# Edits to an antibody Fv against a DUF6913 domain-containing protein

## The two sequences and the site

The target is the DUF6913 domain-containing protein from *Flavobacterium limi*; the sequence used here may be one domain of it. The binder is an antibody Fv, a heavy and a light variable domain, whose residues carry the prefixes H: and L:. Residues without a prefix belong to the target. Numbering runs sequentially along each chain, not by an antibody scheme. Every structure and every change in binding described below is a model's prediction; none has been observed in an experiment.

Target sequence: MFLNYLKDFFIKKTLKNNLLNVKKEVFTSNVQTIGLLIDESDFSYSKLIIDELILNGITPGNIKVVVYRNKFRDKEEYEFPTFTKKHIDWNGEIKLPFLTEFIETEFDLLISYYDVQKPTLKLITNQSKAKFKVGFASIDKNINRWMINTSLSNYKLFVFELFKYLKNIK

Starting design: VH: EVQLVESGGGLVQPGGSLRLSCAASGFFLSTYKIHWVRKAPGKGLEWVARIYAFQDITRYADSVKGRFTISADTSKNTAYLQMNSLRAEDTAVYYCSRKVNLDYTGFDYWGQGTLVTVSS VL: DIQMTQSPSSLSASVGDRVTITCRASQDIDNYLAWYQEKPGKAPKLLIYSASYLESGVPSRFSGSRSGTDFTLTISSLQPEDFATYYCQQGYSKIFTFGQGTKVEIK

In the modelled complex, the heavy chain covers an acidic loop of the target, Glu76 to Glu79, and the Phe80 and Pro81 that follow it. H:Lys33, H:Arg50 and H:Arg59 all form salt bridges with Glu77, while H:Asp103 lies close to Glu79, a residue of like charge. To one side, H:Phe54 sits among Phe72, His87, Leu96 and Phe98, with H:Phe28 and H:Thr31 nearby on Pro97 and Phe98. To the other side, H:Leu102 packs against Val65 and Phe80, and H:Tyr104 against Ile50 and Pro60. The light chain adds L:Tyr49 and L:Tyr53 around Ile54, Pro60 and Gly61. The site thus combines negative charge with greasy and aromatic patches.

Each candidate below is built on the best design so far, which at the outset is the starting design.

## H:F28H

This edit replaces a phenylalanine in the first heavy-chain loop with histidine. H:Phe28 packs on Pro97 at the edge of the site.

The H:F28H variant is built from the starting design. Toward the target, it is predicted to be by far the stronger binder, and it becomes the best design so far. H:His28 still rests on Pro97, and L:Ser50 gains contact with Pro60. Histidine is more polar than phenylalanine, but the contacts alone do not explain so large a gain.

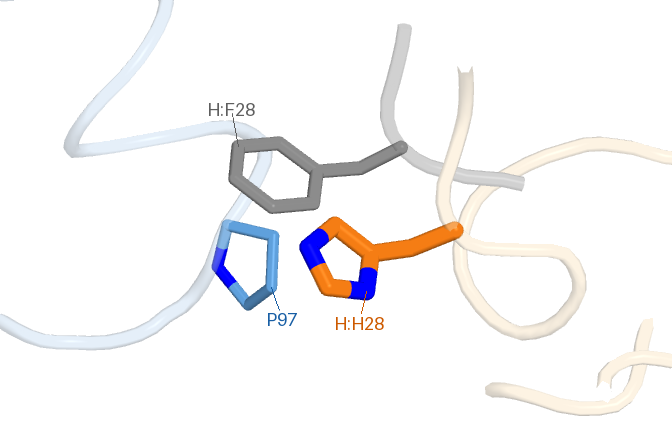
Close-up of H:F28H beside Pro97, with the old side chain in gray, the new one in orange and the target's residues in blue. In every panel, a dashed line is a polar contact in that particular model; the text counts only contacts that most of the models share.

## H:F54I

H:Phe54, in the second heavy-chain loop, packs on Phe72, His87, Leu96 and Phe98. The edit exchanges its flat ring for the smaller, branched side chain of isoleucine.

Outcome of H:F54I: it is predicted to destabilize the complex with the target. The edit is dropped. H:Ile54 keeps only the packing on Phe98. Isoleucine is greasy but not aromatic, and it fills less of this patch, which may contribute to the loss.

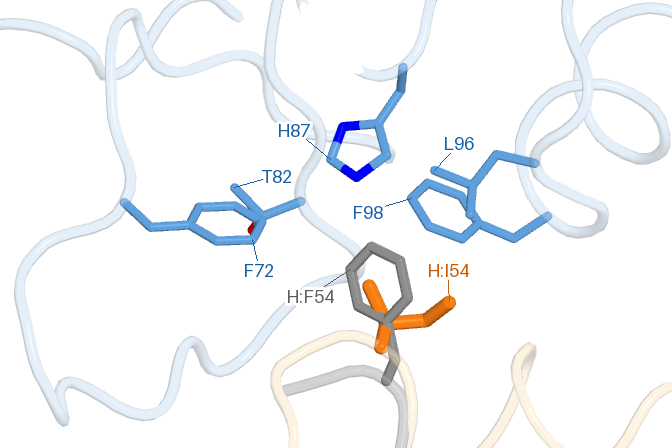
Close-up of H:F54I with Phe72, Thr82, His87, Leu96 and Phe98 of the target.

## L:Y49F

L:Tyr49 is a framework residue that nonetheless reaches the target. It packs on Pro60 and Gly61, and its side chain hydrogen-bonds to the backbone of Gly61. The edit to phenylalanine keeps the ring and removes the hydroxyl.

Entry for the L:Y49F variant of this binder. Verdict: an impaired binder, according to the prediction, so L:Tyr49 stays. The phenylalanine still packs on Pro60 but loses Gly61 altogether. L:Tyr53 picks up packing on Ile54, and H:Asp103 is no longer close to Glu79. The likeliest reason for the weakening is the lost hydrogen bond, which phenylalanine cannot make.

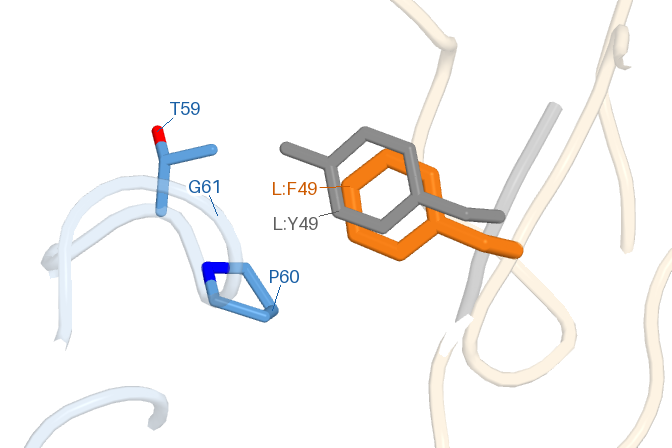
Close-up of L:Y49F with Thr59, Pro60 and Gly61 of the target.

## H:R50L + L:K94R

This candidate carries two edits. H:Arg50 forms a salt bridge with Glu77 and becomes an uncharged leucine. L:Lys94, in the third light-chain loop, has no steady contact in the best design so far and becomes arginine.

With H:R50L + L:K94R in place, the binder is predicted to underperform the best design so far by a wide margin, and neither edit is kept. H:Leu50 finds no steady partner on the target. L:Arg94 does gain one, packing on Glu77 and hydrogen-bonding to its backbone. Meanwhile, H:Lys33 and H:Gln55 both lose hydrogen bonds to the backbone of Tyr78. Losing a positive charge opposite Glu77 is a plausible cause, though this pair cannot separate the two edits.

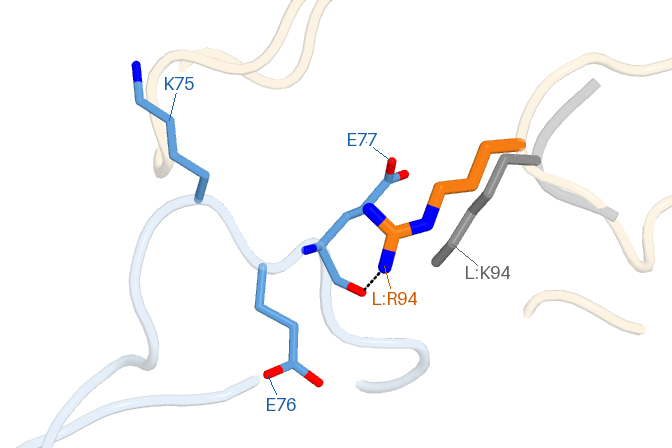
Close-up of L:K94R with Lys75, Glu76 and Glu77 of the target.

## H:R50F

Here H:Arg50 is edited alone, to phenylalanine. The residue being replaced again holds its salt bridge with Glu77.

The H:R50F variant is built from the best design so far. Toward the target, it is predicted to be much the weaker binder, and arginine is retained. The model does not settle on a trustworthy arrangement for this complex, so no new contacts can be read from it. The result is consistent with a need for positive charge here, since phenylalanine offers Glu77 none.

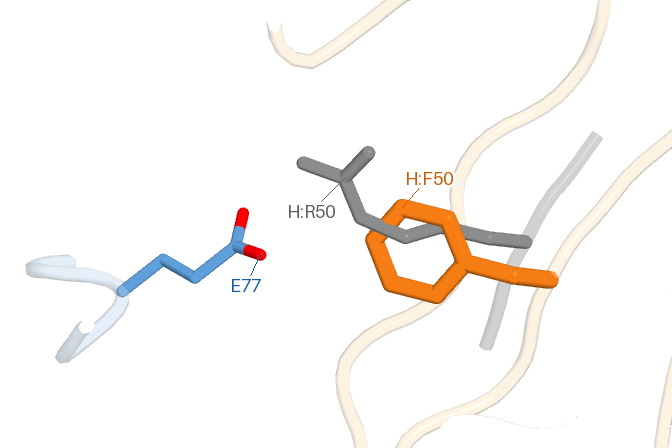
Close-up of H:R50F beside Glu77 of the target.

## H:T31S

H:Thr31 packs on Pro97 and Phe98, close to H:His28. Serine keeps the hydroxyl and gives up a methyl group.

Outcome of H:T31S: it is predicted to stabilize the complex with the target. The edit is carried forward, alongside H:F28H. The improvement comes even though H:Ser31 makes only light contact with Pro97 and Phe98. The listed contacts therefore do not explain it; they show only that the methyl group is not needed.

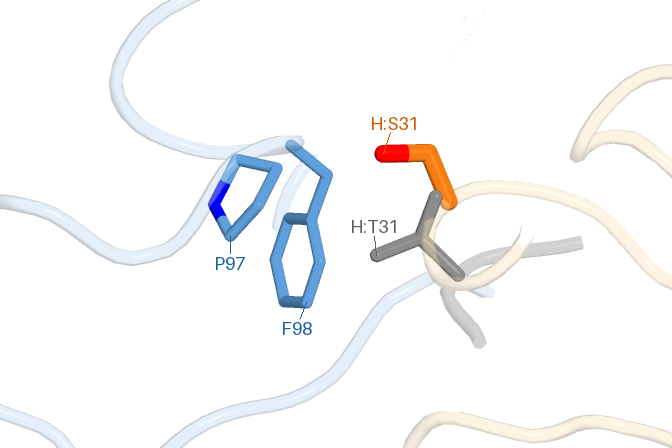
Close-up of H:T31S with Pro97 and Phe98 of the target.

## H:K33R + H:D103P

Two heavy-chain edits are combined. H:Lys33 forms a salt bridge with Glu77 and becomes arginine, which keeps the positive charge on a larger, flatter group. H:Asp103, in the third loop, packs on Glu79 despite their like charge, and becomes proline.

Entry for the H:K33R + H:D103P variant of this binder. Verdict: an improved binder, as modelled, and both edits join the best design so far. H:Arg33 keeps the salt bridge, packs on Glu77 and hydrogen-bonds to the backbone of Tyr78. H:Pro103 packs on Glu79 and Phe80. Some contacts disappear, including H:Tyr104 on Lys47 and the hydrogen bond from L:Tyr32 to Glu79. Added arginine contacts and the removal of a negative charge near Glu79 could both help, but the edits were not tested apart.

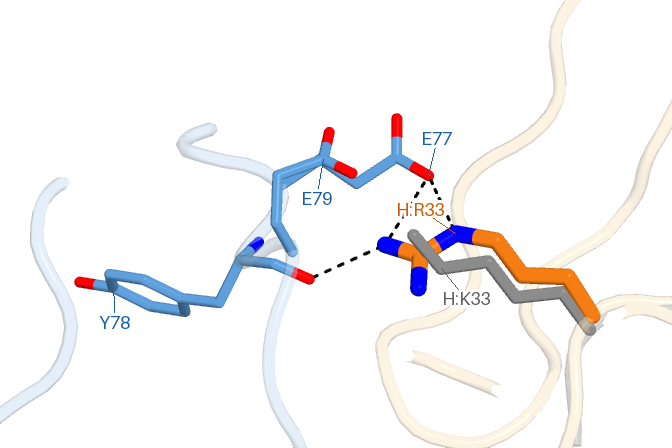
Close-up of H:K33R with Glu77, Tyr78 and Glu79 of the target.

## H:Y52V

H:Tyr52 sits in the second heavy-chain loop and makes only light contact with Glu77, Tyr78 and Pro81. Valine is smaller and has neither ring nor hydroxyl.

With H:Y52V in place, the binder is predicted to underperform the best design so far, and the tyrosine remains. H:Val52 grazes Glu77 alone. Around it, H:Gln55 trades its hydrogen bond to the backbone of Tyr78 for packing on Phe72, and H:Phe54 loses His87. H:Ile57 gains Lys75, and H:Tyr104 gains a hydrogen bond to the backbone of Ile63. With gains and losses this mixed, the contacts give no clear reason.

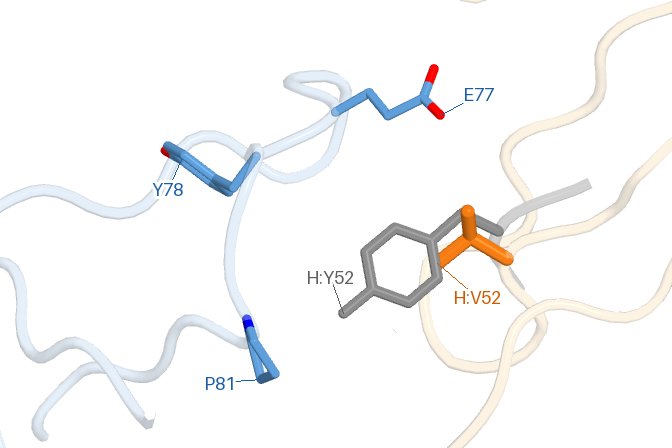
Close-up of H:Y52V with Glu77, Tyr78 and Pro81 of the target.

## H:L102V + L:I95P

H:Leu102 packs on Val65 and Phe80 from the third heavy-chain loop, and is shortened to valine. L:Ile95 has no steady contact with the target, and becomes proline.

The H:L102V + L:I95P variant is built from the best design so far. Toward the target, it is predicted to be the weaker binder, and both edits are left behind. H:Val102 only brushes Pro60, Ile63, Lys64 and Phe80, while L:Pro95 still touches nothing steadily. H:Pro103 loses Glu79 and H:Tyr104 loses Pro60, against new hydrogen bonds from H:Arg33 to the backbone of Glu79 and from H:Tyr104 to Asp51. The smaller valine probably fills the greasy patch less well, but the proline may share the blame.

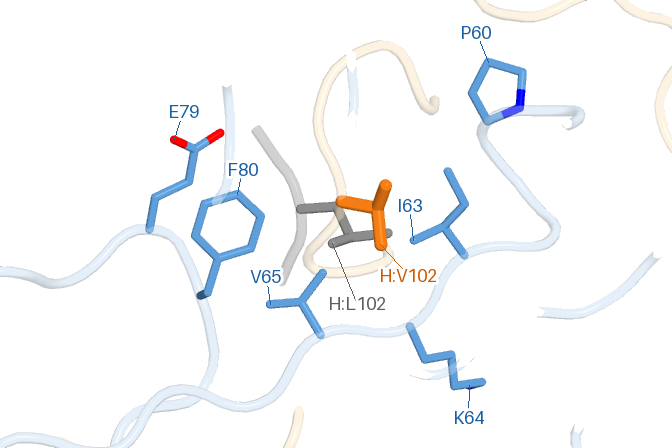
Close-up of H:L102V with Pro60, Ile63, Lys64, Val65, Glu79 and Phe80 of the target.

## H:T105P

H:Thr105 lies in the third heavy-chain loop, next to H:Tyr104, and has no steady contact with the target. The edit introduces proline, which restricts the backbone.

Outcome of H:T105P: it is predicted to destabilize the complex with the target, and threonine is kept. H:Pro105 makes no steady contact either, but its neighbors change theirs. H:Leu102 exchanges Val65 and Phe80 for Pro60, and H:Tyr104 gives up Pro60. H:Pro103 gains packing on Lys47, and H:Arg33 a hydrogen bond to the backbone of Glu79. A plausible reading is that the stiffer residue disturbs the loop that positions these side chains.

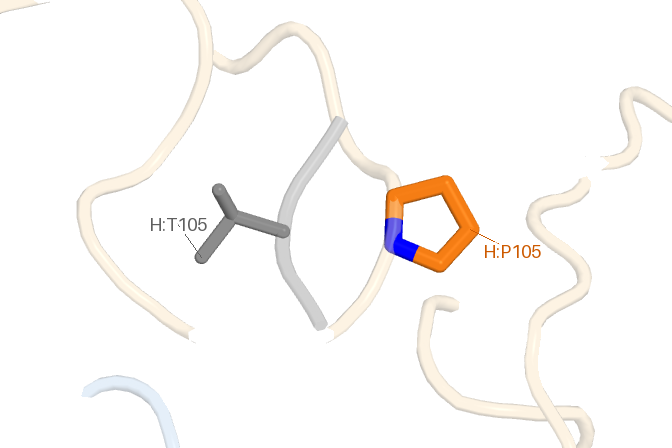
Close-up of H:T105P, where no target residue is close enough to be drawn.

## H:F54H

Position H:54 is edited again, now to histidine, a smaller and more polar aromatic residue. In the best design so far, H:Phe54 packs on His87, Leu96 and Phe98.

Entry for the H:F54H variant of this binder. Verdict: an equivalent binder, by prediction, so phenylalanine stays by default. H:His54 retains all that packing and adds a hydrogen bond to the backbone of Thr82, while H:Gln55 gains packing on Tyr78. The ring is evidently replaceable by another, but the additional hydrogen bond brings no predicted advantage.

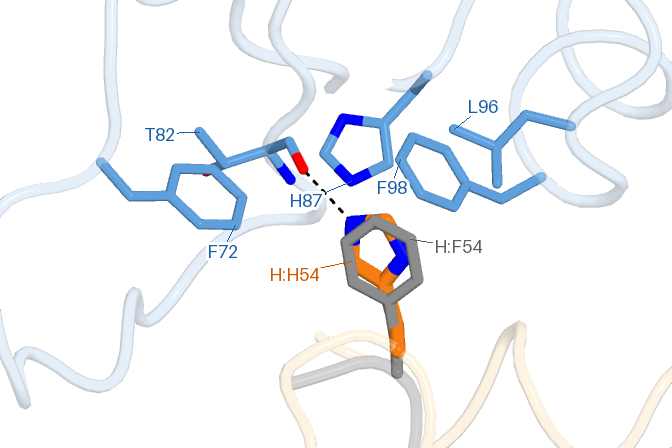
Close-up of H:F54H with Phe72, Thr82, His87, Leu96 and Phe98 of the target.

## L:D30A

L:Asp30, in the first light-chain loop, forms a salt bridge with Lys47. Alanine removes both the charge and most of the side chain.

With L:D30A in place, the binder is predicted to match the best design so far, and the edit is not adopted. L:Ala30 has no steady contact, and the salt bridge is gone, while H:Pro103 now packs on Lys47. This salt bridge seems to contribute little overall, or its loss is offset elsewhere.

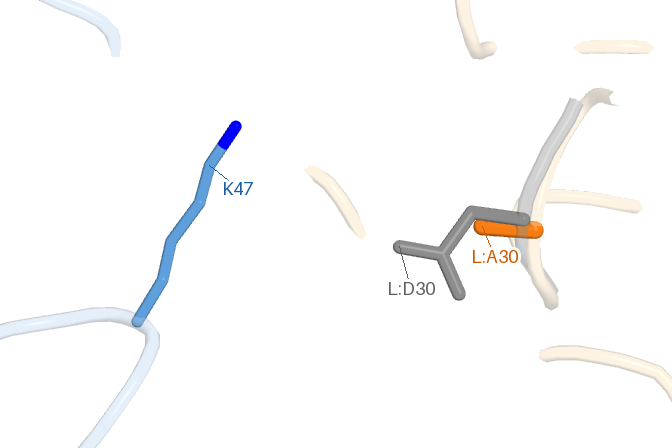
Close-up of L:D30A beside Lys47 of the target.

## H:F54T

Threonine now replaces H:Phe54, which still packs on His87, Leu96 and Phe98. It is small, polar and without a ring.

The H:F54T variant is built from the best design so far. Toward the target, it is predicted to be neither stronger nor weaker, and phenylalanine remains. H:Thr54 makes only slight contact with Leu96 and Phe98. H:Gln55 moves its hydrogen bond from the backbone of Tyr78 to that of Asp74 and packs on Phe72, and L:Tyr32 bonds to Glu79. These gains may compensate for the lost packing, so an aromatic ring is not strictly required here.

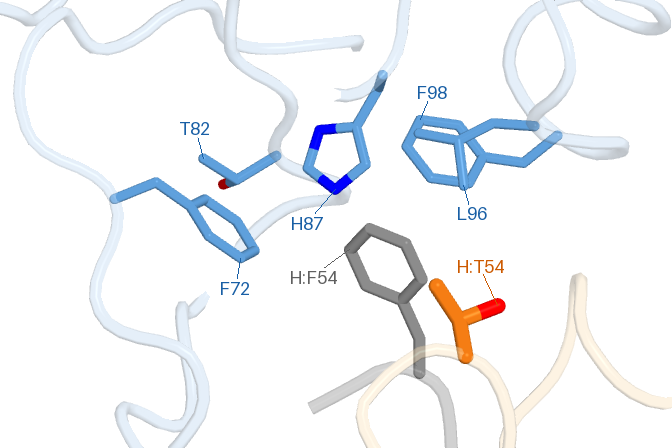
Close-up of H:F54T with Phe72, Thr82, His87, Leu96 and Phe98 of the target.

## H:F54W + H:I57V

This candidate enlarges H:Phe54, on His87, Leu96 and Phe98, to tryptophan. It also trims H:Ile57, which packs on Glu77, to valine.

Outcome of H:F54W + H:I57V: it is predicted to destabilize the complex with the target, and both edits are dropped. This happens although H:Trp54 adds Phe72, Thr82 and Phe83 to its packing, and H:Val57 adds Lys75 to its own. H:Gln55 gains Phe72 but loses its hydrogen bond to the backbone of Tyr78. The broader contact does not explain the weakening, and the two edits cannot be told apart.

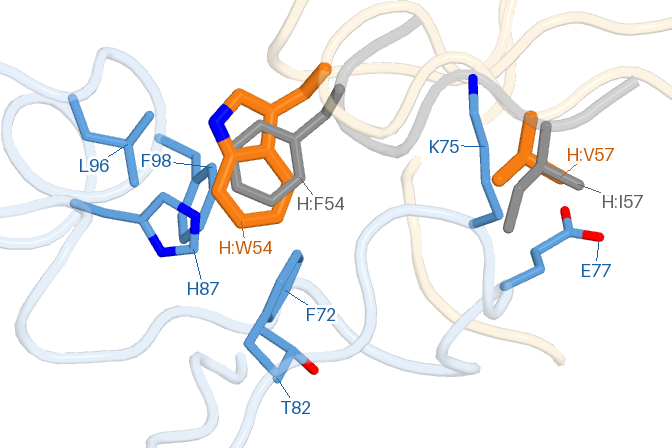
Close-up of H:F54W + H:I57V with Phe72, Lys75, Glu77, Thr82, His87, Leu96 and Phe98 of the target.

## H:Y52R + H:Y104W

Two tyrosines change together. H:Tyr52, in light contact with Glu77, Tyr78 and Pro81, becomes arginine. H:Tyr104, packed on Ile50 and Pro60, becomes the larger tryptophan.

Entry for the H:Y52R + H:Y104W variant of this binder. Verdict: an impaired binder, as computed, and both tyrosines are kept. H:Arg52 packs on Glu77 and hydrogen-bonds to the backbone of Tyr78, but H:Arg33 loses those same interactions and its salt bridge. H:Trp104 keeps its packing and adds Phe80. The new arginine perhaps displaces the old one rather than adding to it, though the tryptophan's share is unknown.

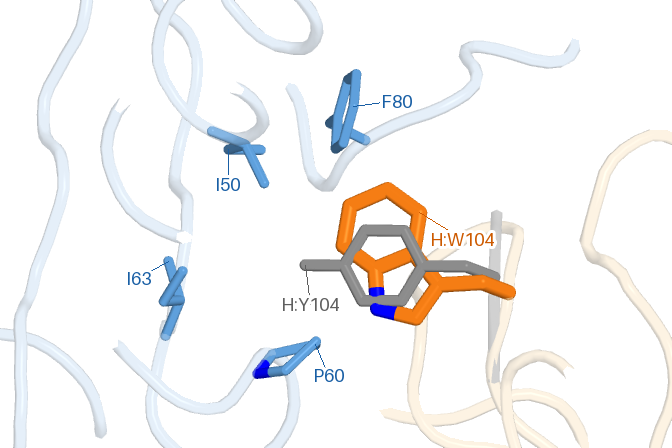
Close-up of H:Y104W with Ile50, Pro60, Ile63 and Phe80 of the target.

## L:Y53K

L:Tyr53, in the second light-chain loop, packs on Thr59 and Pro60. Lysine replaces its ring with a flexible, charged chain.

With L:Y53K in place, the binder is predicted to fall far short of the best design so far, and the tyrosine stays. L:Lys53 has no steady contact, and the whole binder settles differently on the target. H:Arg33 no longer packs on Glu77, and H:Phe54 loses His87 and Leu96. The backbone of H:His28 gains a hydrogen bond to Glu101, among other new contacts. Lysine is a poor substitute for an aromatic ring against proline, which probably underlies the loss.

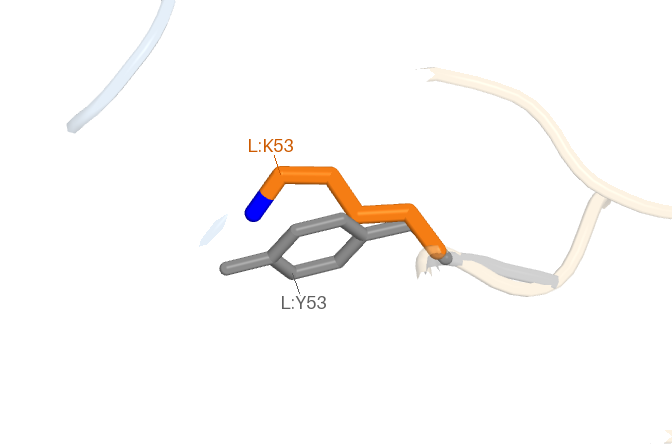
Close-up of L:Y53K with the old binder laid onto the new pose, where no target residue is close enough to be drawn.

## H:R50H + L:Y32E

The last candidate returns to H:Arg50 and its salt bridge with Glu77, replacing it with histidine. At the same time L:Tyr32, which only grazes Lys47, becomes glutamate.

The H:R50H + L:Y32E variant is built from the best design so far. Toward the target, it is predicted to be neither stronger nor weaker, and it is not adopted. H:His50 barely meets Glu77, while L:Glu32 forms a salt bridge with Lys47. L:Lys94 also packs on Glu77, H:Leu102 gains Lys64, and H:Asn101 loses Pro81. The new salt bridge may offset the one given up, but the pair does not show whether histidine alone would be tolerated.

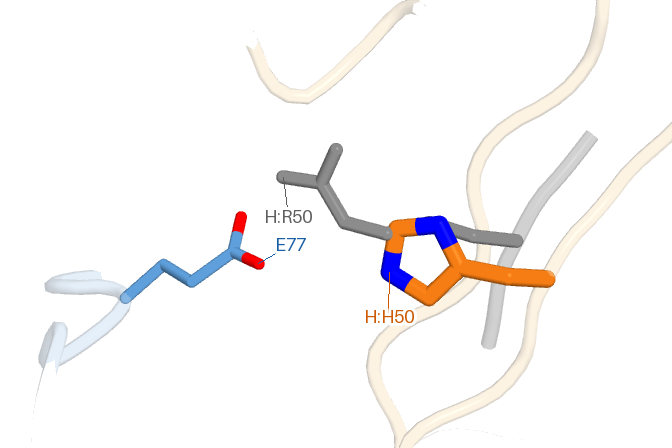
Close-up of H:R50H beside Glu77 of the target.

## The best design overall

The best design overall carries H:F28H + H:T31S + H:K33R + H:D103P, and is predicted to bind far better than the starting design.

Best design: VH: EVQLVESGGGLVQPGGSLRLSCAASGFHLSSYRIHWVRKAPGKGLEWVARIYAFQDITRYADSVKGRFTISADTSKNTAYLQMNSLRAEDTAVYYCSRKVNLPYTGFDYWGQGTLVTVSS VL: DIQMTQSPSSLSASVGDRVTITCRASQDIDNYLAWYQEKPGKAPKLLIYSASYLESGVPSRFSGSRSGTDFTLTISSLQPEDFATYYCQQGYSKIFTFGQGTKVEIK

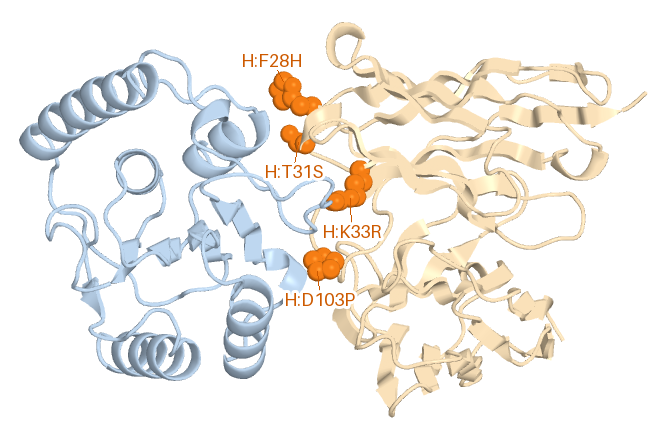
The whole complex, with the target in pale blue, the binder in pale orange and the side chains that differ from the start as orange spheres.

## What this target wants from a binder

The predictions favor positive charge facing Glu77. H:Arg50 is the best-supported case: phenylalanine alone is far worse there, and leucine is too, in a pair. Histidine holds level only alongside a new light-chain salt bridge. At H:33, arginine is favored over lysine, but only together with proline at H:103. H:Arg59 also pairs with Glu77, though it was never varied. More arginine is not necessarily better, as the paired edit at H:52 suggests.

Around Pro60, the predictions favor tyrosine on the light chain. L:Tyr49 appears to need its hydroxyl as well as its ring, and L:Tyr53 should not become lysine. On the heavy chain, H:Leu102 and H:Tyr104 supply greasy and aromatic packing; their replacements did worse, but always in company. Proline at H:105 is best avoided, even though that residue does not touch the target steadily.

Near Pro97 and Phe98, histidine at H:28 and serine at H:31 are favored, for reasons the contacts do not reveal. H:54 is more permissive: phenylalanine, histidine and threonine are predicted to be equivalent, isoleucine is worse, and tryptophan is worse when paired with H:I57V. Size or greasiness alone is therefore a poor guide there. H:Tyr52 is worth keeping despite its light contacts, whereas L:Asp30 appears dispensable.